The target is the CID domain of UPF0400 protein C337.03 from the fission yeast Schizosaccharomyces pombe. Its binding site is a mostly helical surface where aromatic side chains lie between lysines.

Target sequence: MALTPDTVSSKLATLNETQESITGIAHWVMFHKRYADEIVQIWLEALYESSSNKKLLLLYLLNEVVQQSRVKKISEYIDAVSPYVVNSVADAYASVPASIKTKIKYVFDVWCQRGIFSKEILLSLQERFNNAE

Starting minibinder, 66 residues: QSFFYEANSPEYKKKKAEFLKVLEKFPELKEDFDEYIEEQEKEGDSKGLNAFFDVFMEEFRELLNQ

In silico complex, binder last:
Amino acid sequence: MALTPDTVSSKLATLNETQESITGIAHWVMFHKRYADEIVQIWLEALYESSSNKKLLLLYLLNEVVQQSRVKKISEYIDAVSPYVVNSVADAYASVPASIKTKIKYVFDVWCQRGIFSKEILLSLQERFNNAE
Amino acid sequence: QSFFYEANSPEYKKKKAEFLKVLEKFPELKEDFDEYIEEQEKEGDSKGLNAFFDVFMEEFRELLNQ
């Protein structure tokens, strides 16, 4: 079954704040891991274009996917997003109100605690967050 | 300890049975879904599988309505 960009975009658009929504879509993404590069590109576009609240939901989705990936020892999503995560997350952080910035920092703290991304990525993100205050 | 409780819940069993029945209409996909479900059940993630079934059931309904 071929996966289309419209299907991915539609799935991301259905995200809401419930744990069921984030978990279900994260598993949908994990099931389609052979298309990780394409899914990440569409996620990056959605992150850039979305409202502040939707940006946060997209970051919660990424967080669920990368944490499951680390536990399950699969590399497709972490590898696909790593070249973009500093710029994309930092730009999202700079563009949102303080209440959402605080929630993004919480996600970042979890990434640091669990070593989700390389040390270089995490240090770069910390510097970008400090400069966007 | 609580992981077997959730995997044996009536809600999980009902959702899984409903999902597998619809999956029969997509036999070319059966192996991929069976493999994914088996992997997640071994990891004890039946809450995640409940949500997974909901998301894919919605997708299957759209395909069957085309």

Initially, the binder's second helix lies against target His27, Phe31 and Lys72, while its third covers a neighboring patch that includes target Lys11, Gly24 and Trp28. Every structure and outcome here is a computational prediction, with nothing measured at the bench. Each step mutates the running best, which changes only when mutations are explicitly kept.

## Step 1: positions 25 and 33

The binder takes glutamate in place of Lys25, which has no steady target contact, and leucine in place of Phe33, which touches target Phe31. The pair is predicted to impair binding. Leucine still meets Phe31, but contacts elsewhere shift, and neither mutation can be blamed individually.

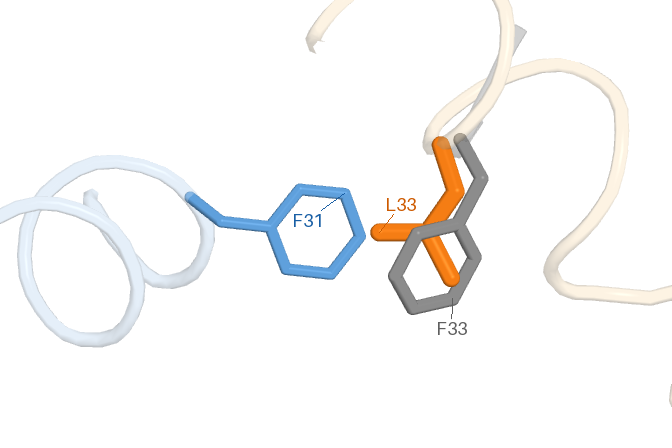
Leucine (orange) in place of binder Phe33 (gray), beside target Phe31 (blue). Dashes in these pictures mark polar contacts in a single prediction; a bond that most other predictions lack is treated as absent in the text.

## Step 2: position 40

Asparagine goes in place of Gln40, which rests against target His27 and hydrogen-bonds to target Lys72. This is expected to enhance affinity and is kept. The Lys72 bond survives, and binder Tyr36 gains a hydrogen bond to the His27 backbone, perhaps because the shorter amide leaves it room to settle.

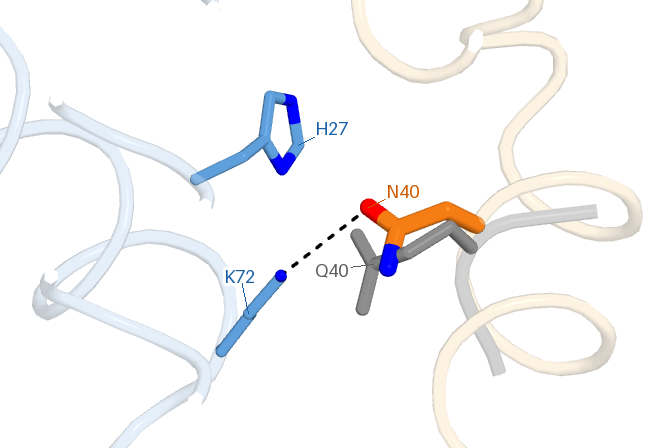
Asparagine in place of Gln40, with target His27 and Lys72.

## Step 3: position 33

Leucine in place of Phe33, against target Phe31, now comes alone. Predicted binding is essentially unchanged. Leucine maintains that contact, suggesting that an aromatic ring is unnecessary here.

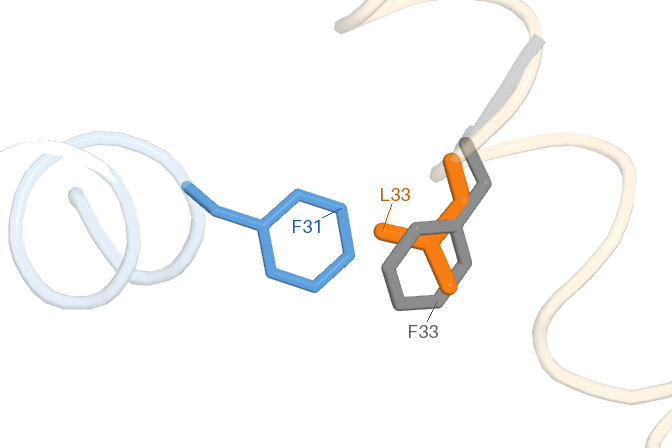
Leucine in place of Phe33, with target Phe31.

## Step 4: positions 36 and 48

Valine comes in place of Tyr36, which hydrogen-bonds to target His27 and lies against His27, Met30 and Phe31. Serine comes in place of Gly48, which grazes target Thr23 and His27. The result is expected to be a much weaker binder. No reliable bound arrangement emerges, so losing tyrosine's contacts is only a plausible explanation.

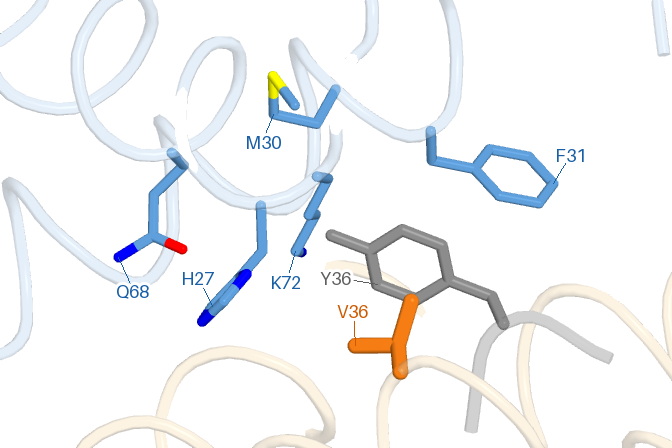
Valine in place of Tyr36, near target His27, Met30 and Phe31.

## Step 5: positions 17 and 55

The mutations are lysine in place of Ala17, outside the interface, and isoleucine in place of Val55, which touches target Lys11, Gly24 and Trp28. Expected affinity stays about level. Isoleucine also reaches target Ile25, so the patch seems to accommodate an extra carbon.

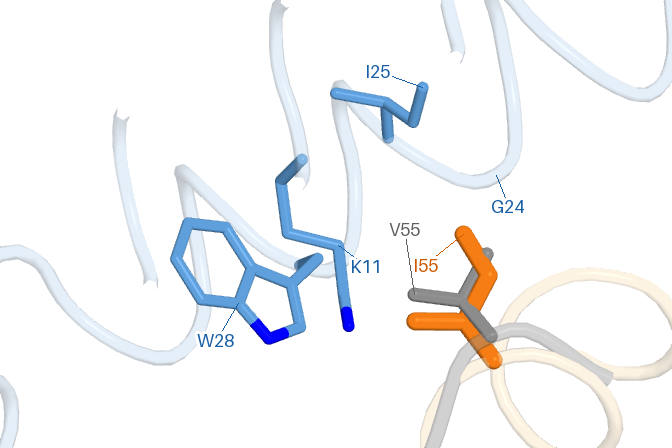
Isoleucine in place of Val55, with target Lys11, Gly24, Ile25 and Trp28.

## Step 6: positions 33 and 43

Leucine goes in place of both Phe33, against target Phe31, and Glu43, which brushes target Lys72. Together they are predicted to improve binding, and both are kept. Leu33 retains its contact, while Leu43 settles against Lys72, possibly along the lysine's nonpolar stem. Leu33 alone made little difference, which points to Leu43 or the combination.

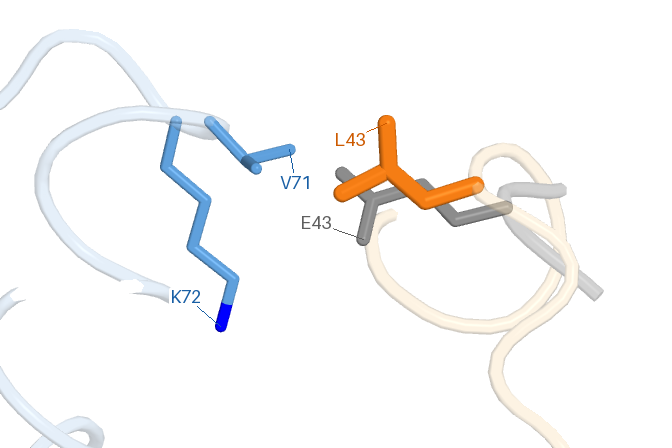
Leucine in place of Glu43, with target Val71 and Lys72.

## Step 7: positions 4 and 56

This step puts asparagine in place of Phe4, a loop residue without steady target contact, and methionine in place of Phe56, which leans on target Trp28 and Phe31. The design is expected to be a stronger binder, and both mutations are kept. Met56 only skims Trp28 and Asn4 has no steady partner, so the contacts do not explain the gain.

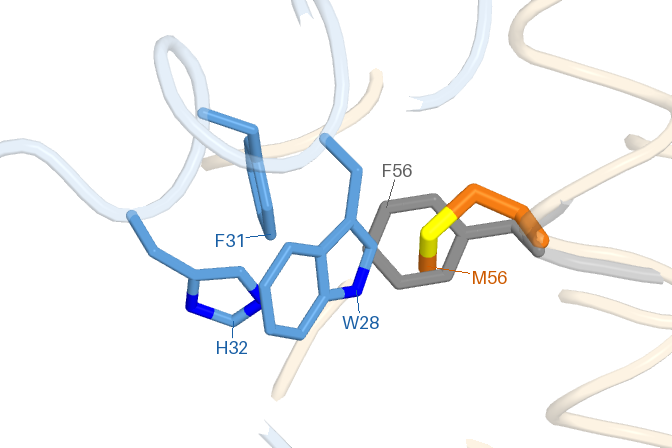
Methionine in place of Phe56, near target Trp28 and Phe31.

## Step 8: positions 49 and 55

Threonine comes in place of Leu49, which grazes target His27, and glutamine in place of Val55, nestled among target Lys11, Gly24, Ile25 and Trp28. These mutations are expected to reduce affinity. Thr49 remains peripheral. Gln55 hydrogen-bonds to Lys11, but binder Glu59 loses its salt bridge to that lysine, possibly a poor trade.

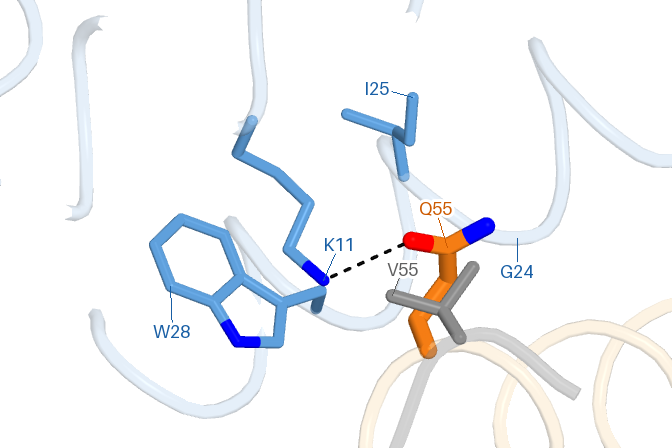
Glutamine in place of Val55, with target Lys11, Gly24, Ile25 and Trp28.

## Step 9: positions 29 and 36

The binder receives tyrosine in place of Leu29, against target Met1, and asparagine in place of Tyr36, which now spans target His27, Met30, Phe31 and Lys72. A weaker binder is expected. Tyr29 hardly reaches Met1, and Asn36 retains only Phe31, probably being too short to make tyrosine's hydrogen bonds. Either loss could matter.

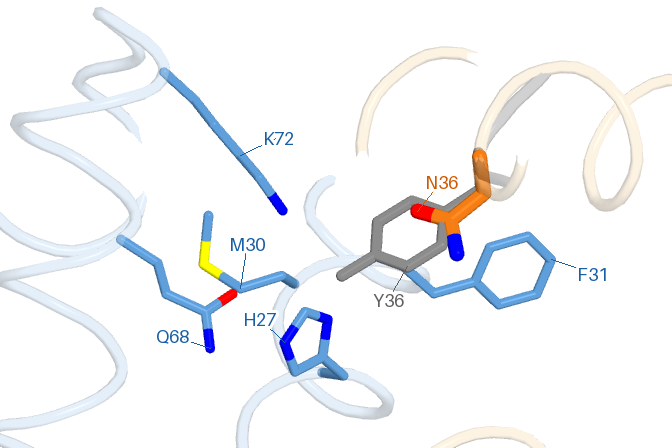
Asparagine in place of Tyr36, near target His27, Met30, Phe31 and Lys72.

## Step 10: positions 33 and 52

Phenylalanine returns in place of Leu33, beside target Phe31, with methionine in place of Phe52, which contacts target His27, Trp28 and Phe31. This is predicted to impair binding. Phe33 still meets Phe31, but Met52 touches only His27. A flexible chain may cover this aromatic cluster less well than a ring, though that mutation is not isolated.

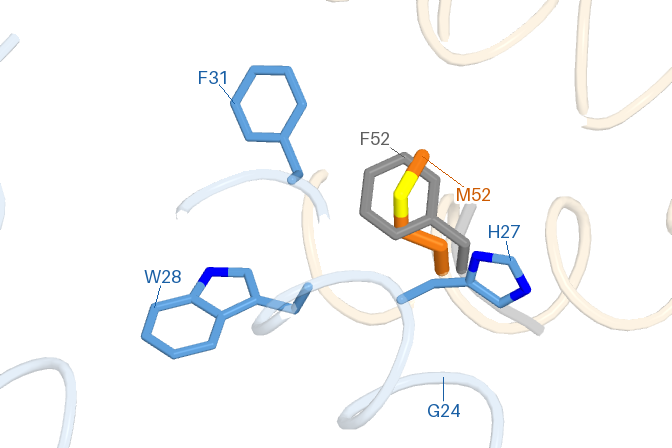
Methionine in place of Phe52, near target His27, Trp28 and Phe31.

## Step 11: positions 39 and 55

Glutamine goes in place of Glu39, which brushes target Lys72, and isoleucine in place of Val55, on the patch around target Gly24. Predicted binding holds steady. Gln39 has no lasting contact and Ile55 has the same partners as valine, consistent with two mild changes.

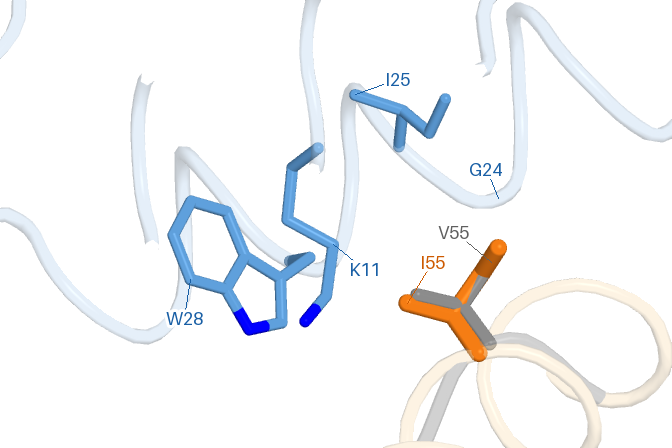
Isoleucine in place of Val55, with target Lys11, Gly24, Ile25 and Trp28.

## Step 12: positions 32 and 36

Isoleucine in place of Asp32, against target Phe31, accompanies glutamate in place of Tyr36, the partner of target His27, Met30, Phe31 and Lys72. The pair is expected to reduce affinity sharply. Both new residues touch Phe31, and Glu36 forms a salt bridge with Lys72. That charge pairing may be poor compensation for abandoning His27 and Met30.

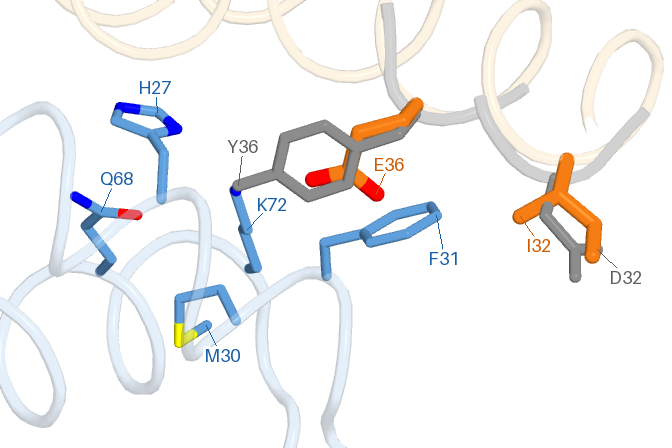
Glutamate in place of Tyr36 and isoleucine in place of Asp32, near target His27, Phe31 and Lys72.

## Step 13: positions 40 and 56

Serine comes in place of Asn40, hydrogen-bonded to target Lys72, and phenylalanine in place of Met56, which skims target Trp28. This is predicted to impair binding greatly. Ser40 still bonds to Lys72 and Phe56 regains target Trp28 and Phe31, but binder Tyr36 loses its Lys72 bond. A disturbed polar network or the bulkier ring could be responsible.

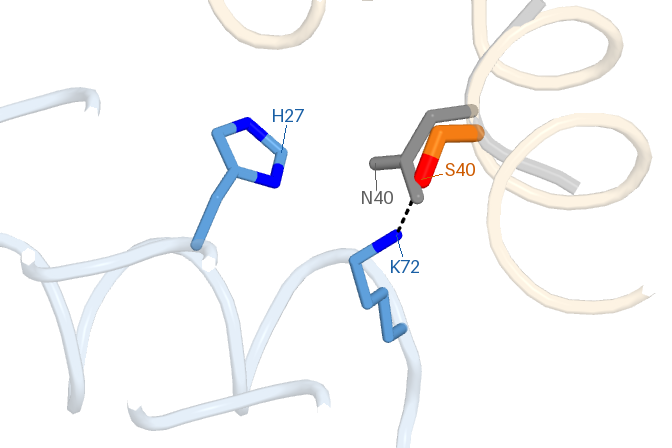
Serine in place of Asn40, with target His27 and Lys72.

## Step 14: positions 32 and 45

The mutations are isoleucine in place of Asp32, beside target Phe31, and histidine in place of Asp45, a loop residue hydrogen-bonded to target His27. A far weaker binder is expected. Ile32 still touches Phe31, while His45 bonds to His27 through its own backbone and reaches target Val71. Binder Tyr36 and Leu43 lose contacts with target Lys72, suggesting an unfavorable shift of the second helix.

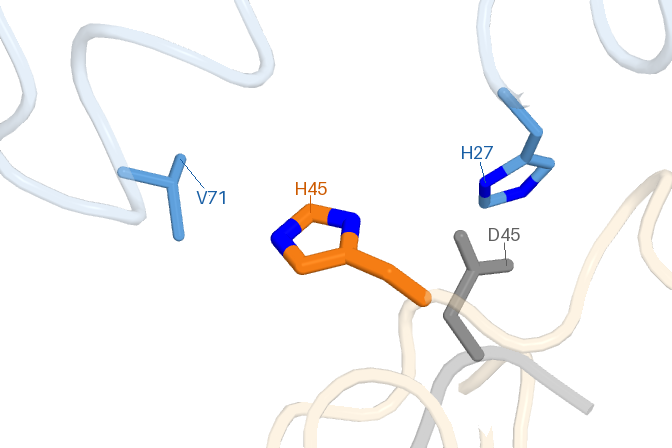
Histidine in place of Asp45, with target His27 and Val71.

## Step 15: position 46

Alanine goes in place of Ser46, a third-helix residue without steady target contact. Predicted affinity is about the same. Alanine also stays clear of the target, which probably explains the result.

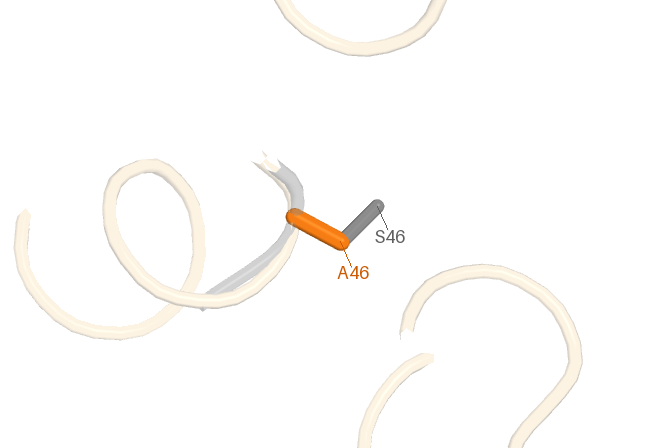
Alanine in place of Ser46, with no target residue close enough to draw.

## Step 16: positions 32 and 36

The binder takes valine in place of Asp32, against target Phe31, and glutamine in place of Tyr36, which engages target His27, Met30, Phe31 and Lys72. The combination is predicted to impair binding severely. Both still touch Phe31, and Gln36 preserves the bond to the His27 backbone, but tyrosine's other contacts vanish. An amide seems to replace only part of what the ring and hydroxyl provide, though Val32 may also contribute.

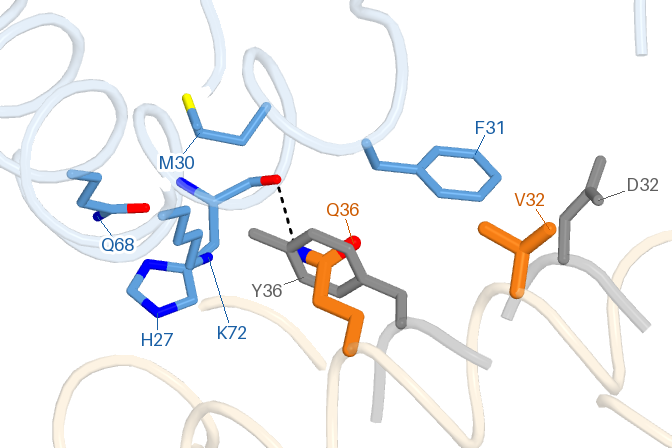
Glutamine in place of Tyr36 and valine in place of Asp32, near target His27, Met30 and Phe31.

## Step 17: position 43

Glutamate returns in place of Leu43, which lies against target Val71 and Lys72. Little change in affinity is expected. Glu43 forms a salt bridge with Lys72, perhaps offsetting the lost nonpolar contact and the loss of binder Tyr36's bond to that lysine.

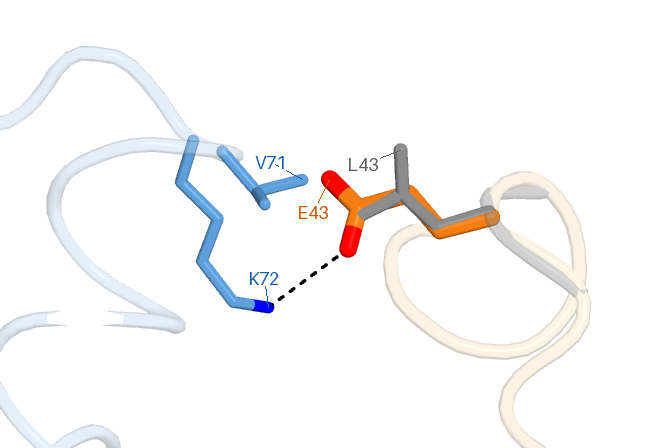
Glutamate in place of Leu43, with target Val71 and Lys72.

The overall best is the design from step 7, carrying Asn4, Leu33, Asn40, Leu43 and Met56. It is expected to be a much stronger binder than the start, and its interface is predicted with confidence.

Final sequence: QSFNYEANSPEYKKKKAEFLKVLEKFPELKEDLDEYIEENEKLGDSKGLNAFFDVMMEEFRELLNQ

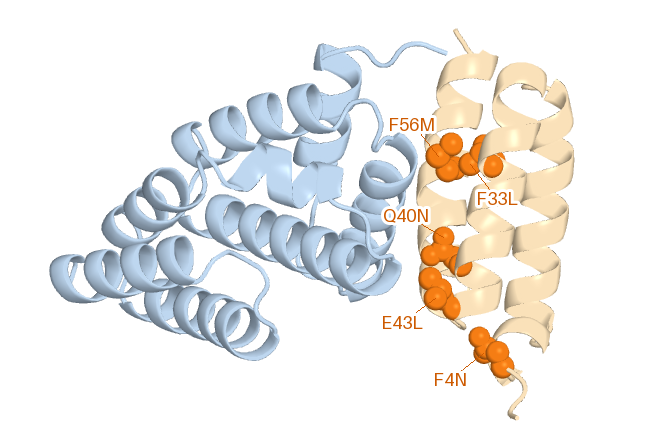
The final complex, with the target pale blue, the binder pale orange and side chains that differ from the start as orange spheres.

Against this target, the predictions favor two aromatic anchors on the binder: Tyr36, whose ring and hydroxyl connect target His27, Met30, Phe31 and Lys72, and Phe52, covering target His27, Trp28 and Phe31. They also favor valine or isoleucine at binder position 55, over target Gly24. Polar contacts frame this center, with binder Asn40, Asp45 and Glu59 meeting target Lys72, His27 and Lys11, respectively.

Binder position 33 accepts leucine or phenylalanine, and position 43 accepts leucine or glutamate in the final design. Met56 is favored together with Asn4. The predictions argue against smaller residues at 36 or 52, glutamine at 55, serine at 40, histidine at 45 and branched nonpolar residues in place of Asp32. Each of these warnings rests on paired mutations, and the most consistent is against giving up Tyr36.